# A nanobody against a GNAT family acetyltransferase

The starting design is a nanobody (VHH) that sits against a helical surface of its target, a GNAT family acetyltransferase from Deferribacterales. All structures and binding effects described here are predicted by computation, and none has been measured.

Target sequence: MSEIKIRNMTIDDLPKIYRLGEKVFTLNKYPNLHRVWDENEVVEFFVNDKESCFVAVDEKNEIAGFILSYIIHKASIRYGYLVWLCIDKQYEKQGIASILFDKFLEHMKKNDVETVIVDVEKSNEKALNFFRNKGFSSPKEQIYLTLNLKDKK

Starting nanobody: QVQLVESGGGVVQPGRSLRLSCAASGFTGRILFAGWYRQAPGKQRELVASIITSTGKINYADSVKGRFTISRDNSKNTMYLQMNSLKPEDTAVYYCAKLEFDDYGLYNYWGQGTQVTVSS

Computed backbone of the complex, before any changes:
Amino acid sequence: MSEIKIRNMTIDDLPKIYRLGEKVFTLNKYPNLHRVWDENEVVEFFVNDKESCFVAVDEKNEIAGFILSYIIHKASIRYGYLVWLCIDKQYEKQGIASILFDKFLEHMKKNDVETVIVDVEKSNEKALNFFRNKGFSSPKEQIYLTLNLKDKK
Amino acid sequence: QVQLVESGGGVVQPGRSLRLSCAASGFTGRILFAGWYRQAPGKQRELVASIITSTGKINYADSVKGRFTISRDNSKNTMYLQMNSLKPEDTAVYYCAKLEFDDYGLYNYWGQGTQVTVSS
């Protein structure tokens, strides 16, 4: 297999990151997804939080996966929020998600982050098992409600 | 055909001002991000100033805050970088970059650059 390198994302990565997320993060698969994967999401992570965002690339600089995250600064507390983790189907089962996550953790520790948060659909057993194996615990269920204002008279 | 063309570079003395322009043409989609980058010899390209067009949020590199101002004239499809109190360390090739979103996806574009040289 090709050697995988982890680095921060650049502006030139954004088109490929968007395309990968477009295929994976659909409302058909994740009907309760609070965050909508769209073009603005990718741009805002790049502009505001690129130091907390990583790509996994092969020897041809093709993107195998990514993490988009940010650090929450509240008074005397810093905590990290892992928002998007995506592996290209062609690169699955090569440990790339773990390598990306380890880089994310290294970054969070260097920034004095003490707690990290992830949201997972309750039915997504694969993601739940991955994060539990990484040490996440004490899950809290939440109810996601919406009001569509475009349908109001 | 999408084009970004920078202009307004030149050679100036320290403490002087320059105004860079980035004229855009050929875009058919929405512009999500517009920014100025610079690359000094032997160094990596770095972001200098940017605008997220959906929110209007503007960001500056710490090294240029208070001296540089990014702005737009949408009627002319032109972005500007006003550079005041120029220092020798501002010497670089300046590039504009934009991200476009259309029915086919997200795309990034670079201009060819304009040289700014600050020397006595």

Numbering runs sequentially along each chain and follows no antibody scheme. In CDR1, R30 forms a salt bridge with target E39, L32 rests on target E39 and V43, and F33 covers target I11, F46 and V47. In CDR2, I52 meets target V47, and K57 hydrogen-bonds to target N48.

In CDR3, L99 touches target I11, F101 lies against target Y18 and E39, and L106 spans target L14, P15 and Y18. Nearby, N108 touches target P15 and hydrogen-bonds to target D12. From the framework, Y37 and W110 both contact target I11, and W110 also hydrogen-bonds to D12. Each round alters the template, meaning the best design so far.

## CDR3 and its neighbors around target Y18 and E39

Round 1: What does L106I do in CDR3?

Result: It is predicted to boost binding, and the variant becomes the template. Isoleucine keeps leucine's contacts with target P15 and Y18 but trades L14 for E39. The two side chains are equal in size and both nonpolar, so the gain probably comes from shape, with a branch nearer the backbone fitting this surface better.

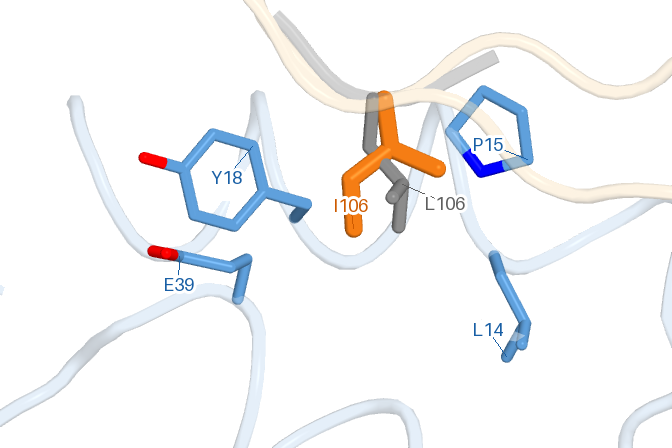
L106I beside target L14, P15, Y18 and E39, with the old side chain gray, the new one orange and target residues blue. Throughout, dashed lines are the polar contacts of just the one model drawn; the text follows the consensus of the predictions, so the two can differ.

Round 2: How does R30L/F101W, in CDR1 and CDR3, fare?

Result: The pair is expected to hurt and is dropped. Binder L30 has no lasting contact to replace arginine's salt bridge with target E39. Binder W101 lies on target Y18 and E39, as phenylalanine does, and adds a hydrogen bond to E39. The lost charge pairing may outweigh that bond, though neither substitution is tested alone.

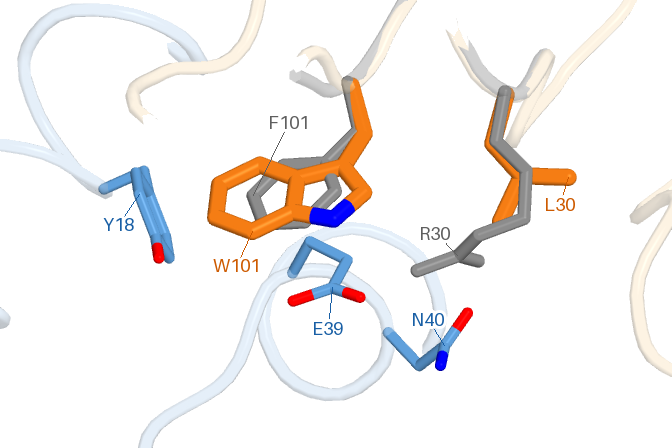
R30L/F101W with target Y18, E39 and N40.

Round 3: What follows from F101N/N108M in CDR3?

Result: Predicted binding is greatly diminished, so the template stays. The variant cannot be placed reliably, leaving its contacts unknown. It gives up the aromatic ring against target Y18 and E39 and the amide that bonds to target D12, and the two effects cannot be separated.

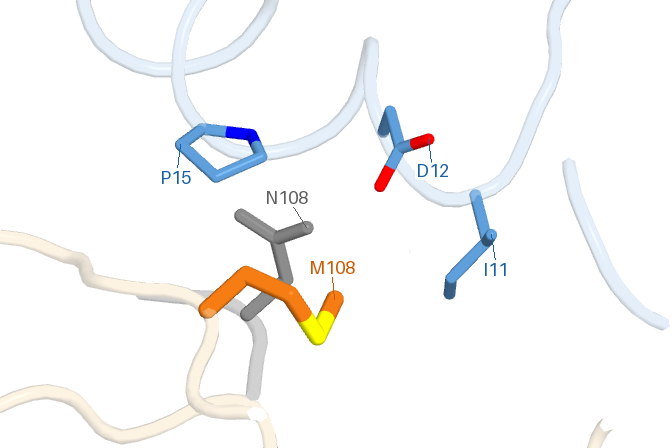
N108M near target I11, D12 and P15.

Round 4: What about T55M/F101Y, in CDR2 and CDR3?

Result: This combination is predicted to be damaging and is not kept. Binder T55 only grazes target E44, whereas methionine settles against it. Tyrosine retains the contacts with target Y18 and E39. With no contact lost, the interface offers no clear explanation.

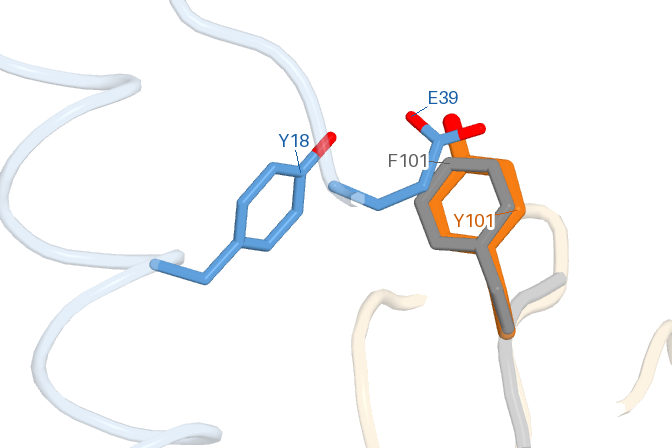
F101Y beside target Y18 and E39.

Round 5: How does the template take R30N/L99Y, in CDR1 and CDR3?

Result: The change is expected to hurt badly and is discarded. No dependable binding arrangement emerges. Asparagine lacks the charge that pairs with target E39, and tyrosine may be too bulky where leucine meets target I11. Either could contribute.

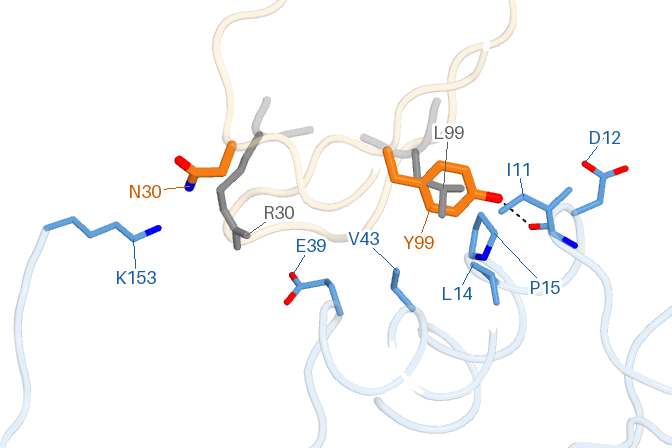
R30N/L99Y with surrounding target residues, including I11, L14, E39 and V43.

Round 6: What happens with L32Y/F101L, in the same two loops?

Result: It is predicted to diminish binding, and the template is unchanged. Binder residue 32 leaves target E39, keeps V43, reaches V47 and hydrogen-bonds to E44. Binder residue 101 loses target Y18 and lies on E39, N40 and V43.

The effects spread. Binder R30 exchanges its salt bridge for a hydrogen bond to target N40, binder K57 loses its bond to target N48, and binder L99 gains target L14 and F46. The new contacts apparently fail to repay those given up.

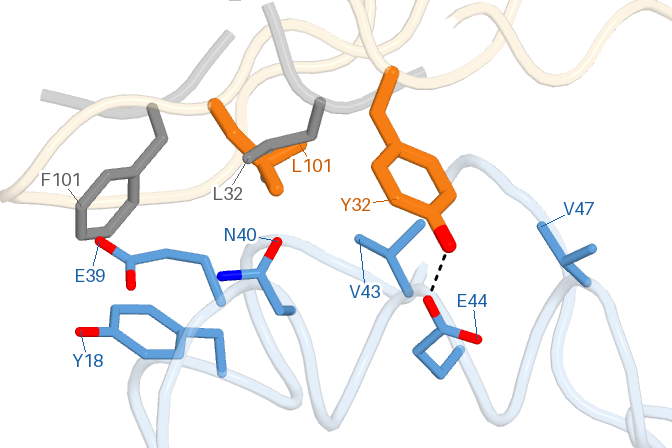
L32Y/F101L among target Y18, E39, N40, V43, E44 and V47.

## The nonpolar surface around target I11, P15 and V47

Round 7: What is the effect of I52F/I106N, in CDR2 and CDR3?

Result: The pair is predicted to be severely damaging and is set aside. Its position on the target is uncertain. A rigid ring may crowd target V43 and V47, both touched by the template's I52, while polar asparagine may be a poor partner for the rings of target P15 and Y18.

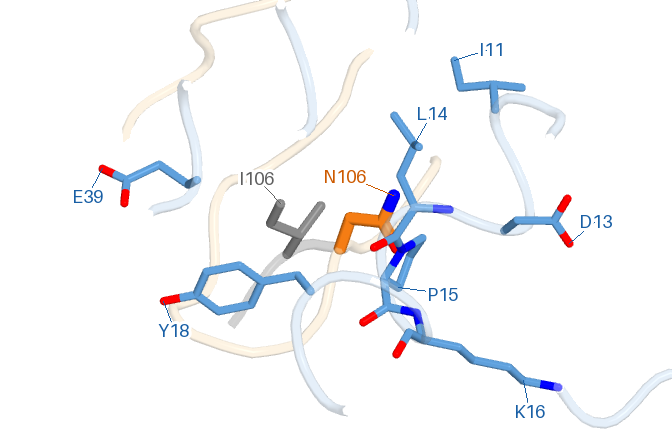
I106N, with the variant overlaid on the template's pose, near target residues including L14, P15, Y18 and E39.

Round 8: Where does F33V/G105W, in CDR1 and CDR3, lead?

Result: Binding is predicted to diminish sharply, and neither substitution is carried forward. Without a trustworthy complex, only the old contacts offer clues. Valine probably cannot span target I11, F46 and V47 as phenylalanine does. Tryptophan adds bulk and restricts the backbone where glycine just brushes target Y18.

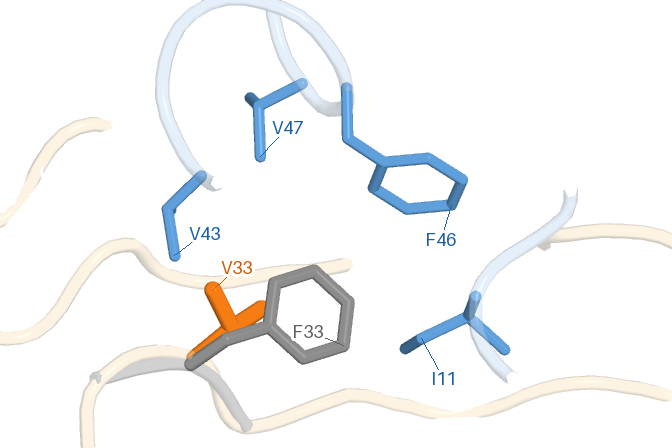
F33V with target I11, V43, F46 and V47.

Round 9: What does N108D do alone in CDR3?

Result: It is expected to hurt greatly, so the template keeps asparagine. Binder N108 hydrogen-bonds to target D12, whereas the variant finds no convincing placement. Aspartate has nearly the same shape but is negatively charged and lacks the amide's hydrogen-bond donor, making repulsion from D12 a likely cause.

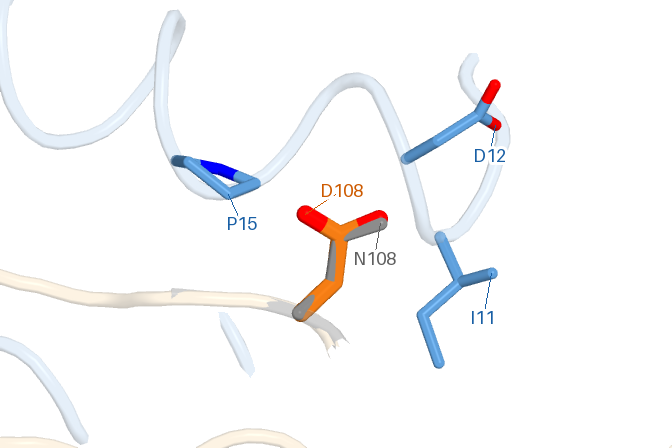
N108D beside target I11, D12 and P15.

Round 10: How do the adjacent CDR3 substitutions I106Y/Y107I fare?

Result: Together they are predicted to be highly damaging and are dropped. The new contacts cannot be assigned with confidence. Tyrosine may overfill isoleucine's place against target P15, Y18 and E39. Binder Y107 hardly reaches target P15, but its ring could help support the loop.

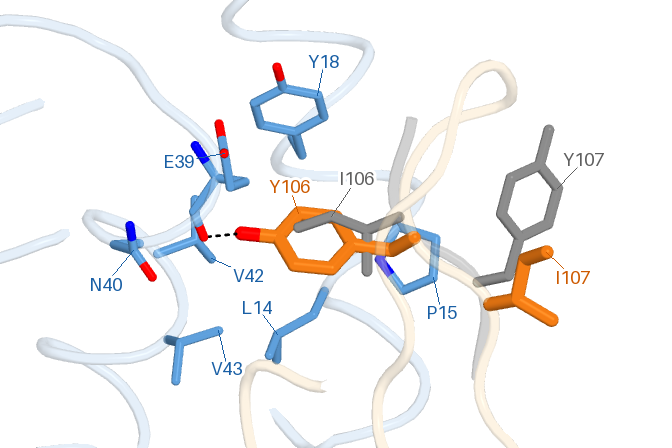
I106Y/Y107I with target residues including L14, P15, Y18 and E39.

Round 11: What comes of L99W in CDR3?

Result: This substitution is predicted to diminish binding steeply, and leucine stays. Binder L99 rests on target I11, but the tryptophan variant has no reliable fit. The result suggests limited room for a large ring, consistent with the pair containing L99Y in round 5.

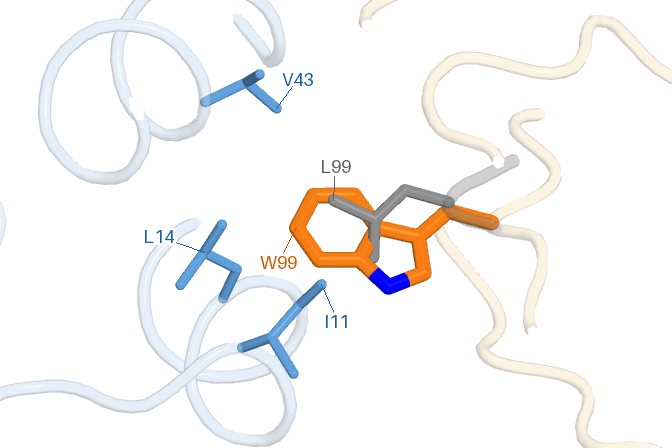
L99W near target I11, L14 and V43.

Round 12: How does I52M in CDR2 compare?

Result: It is predicted to be tolerated, with no clear gain, so the template retains isoleucine. Methionine preserves the contacts with target V43 and V47 and extends to E44. A flexible nonpolar chain seems to serve about as well as a branched one here.

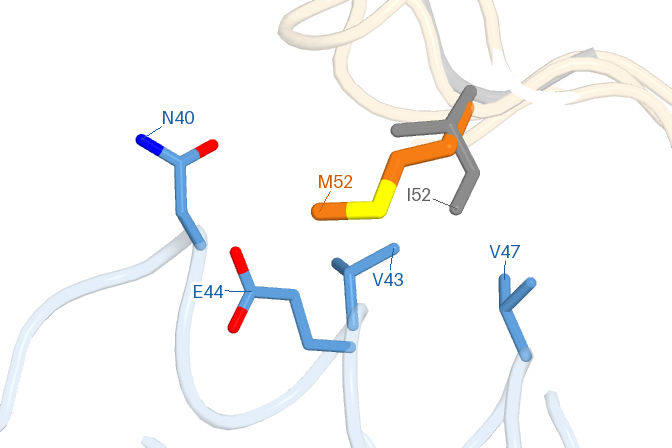
I52M with target N40, V43, E44 and V47.

## Target I11 and the polar borders at D12 and N48

Round 13: What does N108L bring to CDR3?

Result: It is predicted to be advantageous and joins L106I in the template. Leucine replaces the hydrogen bond to target D12 with close contact against I11 and D12. Binder W110 also loses its bond to D12, while binder I52 gains target E44. Covering nonpolar I11 plausibly offers more than hydrogen bonds that must compete with water.

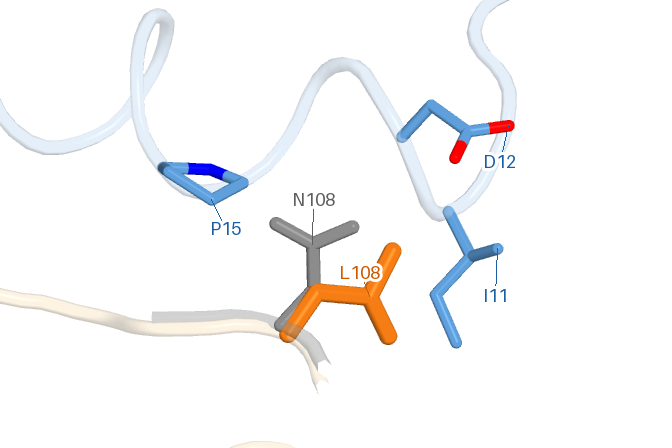
N108L beside target I11, D12 and P15.

Round 14: What happens when F33Y adds a hydroxyl in CDR1?

Result: Predicted binding is essentially unchanged, and phenylalanine stays. Either ring covers target I11, V43, F46 and V47, although the variant loses a template contact between binder N59 and target V47. The ring appears to do the work, with no net benefit from the hydroxyl.

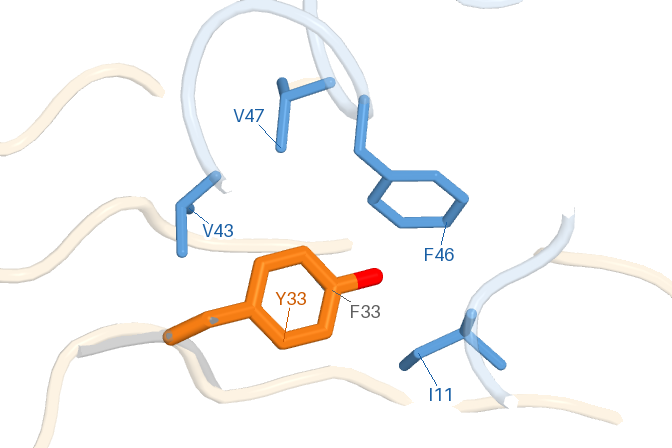
F33Y against target I11, V43, F46 and V47.

Round 15: What is the outcome of G105D/L108T in CDR3?

Result: The pair is expected to hurt severely and is not adopted. Where glycine skims target Y18, aspartate forms a salt bridge with target R19. Threonine trades leucine's packing on target I11 and D12 for a hydrogen bond to the I11 backbone, and binder W110 regains its bond to D12. These polar gains may not offset the loss of nonpolar cover or of glycine's flexibility.

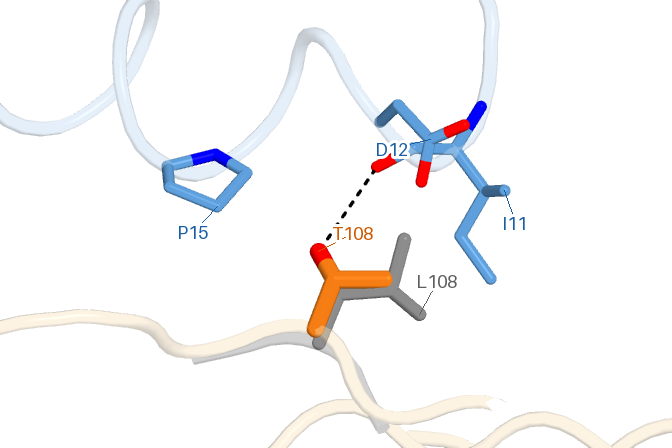
L108T near target I11, D12 and P15.

Round 16: How does L99T in CDR3 affect the design?

Result: It is predicted to be very damaging, so the template stands. Threonine loses target I11 and makes only glancing contact with L14 and V43, while binder F33 loses target V43. Since both larger and smaller replacements fare poorly, this site seems to need a nonpolar side chain of about leucine's size.

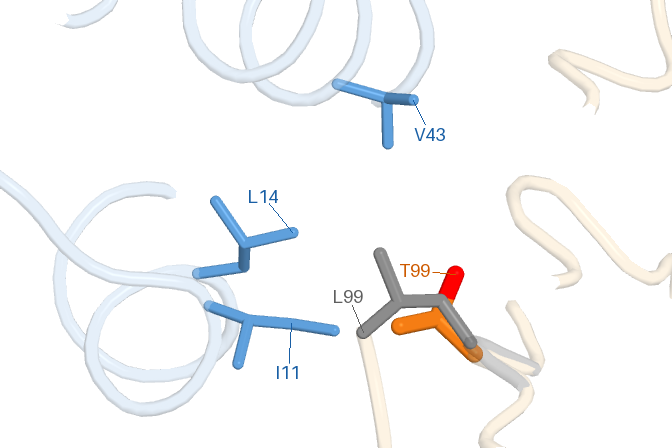
L99T with target I11, L14 and V43.

Round 17: What does K57Q/Y104G do, in CDR2 and CDR3?

Result: It is expected to help, and both substitutions enter the template. Glutamine keeps lysine's hydrogen bond to target N48 without the charge. Binder Y104 has no persistent target contact, and glycine only brushes target Y18. Such small contact changes do not explain the gain, and neither substitution can be credited alone.

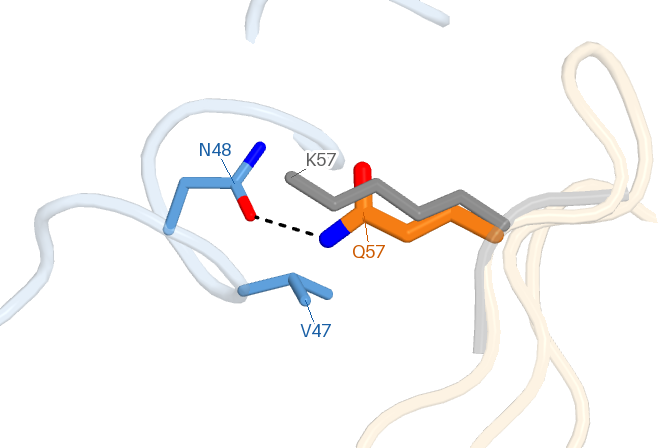
K57Q beside target V47 and N48.

## The interface as a whole

The best design carries K57Q/Y104G/L106I/N108L. It is predicted to bind far better than the starting nanobody, and its interface is modelled with confidence.

Final nanobody: QVQLVESGGGVVQPGRSLRLSCAASGFTGRILFAGWYRQAPGKQRELVASIITSTGQINYADSVKGRFTISRDNSKNTMYLQMNSLKPEDTAVYYCAKLEFDDGGIYLYWGQGTQVTVSS

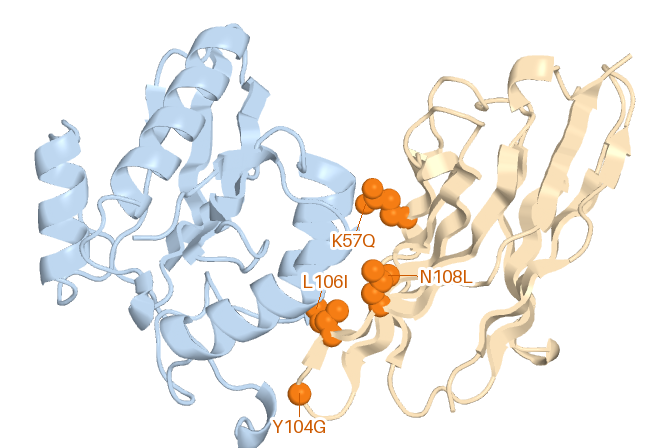
The whole final complex, with the target pale blue, the binder pale orange and side chains that differ from the start as orange spheres.

The predictions favor a binder that covers target I11 and the V43, F46 and V47 patch with well-fitted nonpolar side chains. That means leucines at binder positions 99 and 108, phenylalanine or tyrosine at 33, and isoleucine or methionine at 52, supported by L32, N59 and framework Y37 and W110. Around target P15, Y18 and E39, the favored arrangement has binder I106, F101 and positively charged R30, although the evidence for the latter two comes only from paired substitutions. Lysine or glutamine at binder position 57 supplies the hydrogen bond to target N48, and the best design combines glutamine there with glycine at 104.

The predictions argue most directly against a negative charge at binder position 108, beside target D12, and against a bulky or a small polar residue at 99. Paired substitutions also suggest caution about shrinking binder F33 or placing polar or aromatic residues at 106. Extra hydrogen bonds and salt bridges are not favored when they come at the expense of nonpolar fit.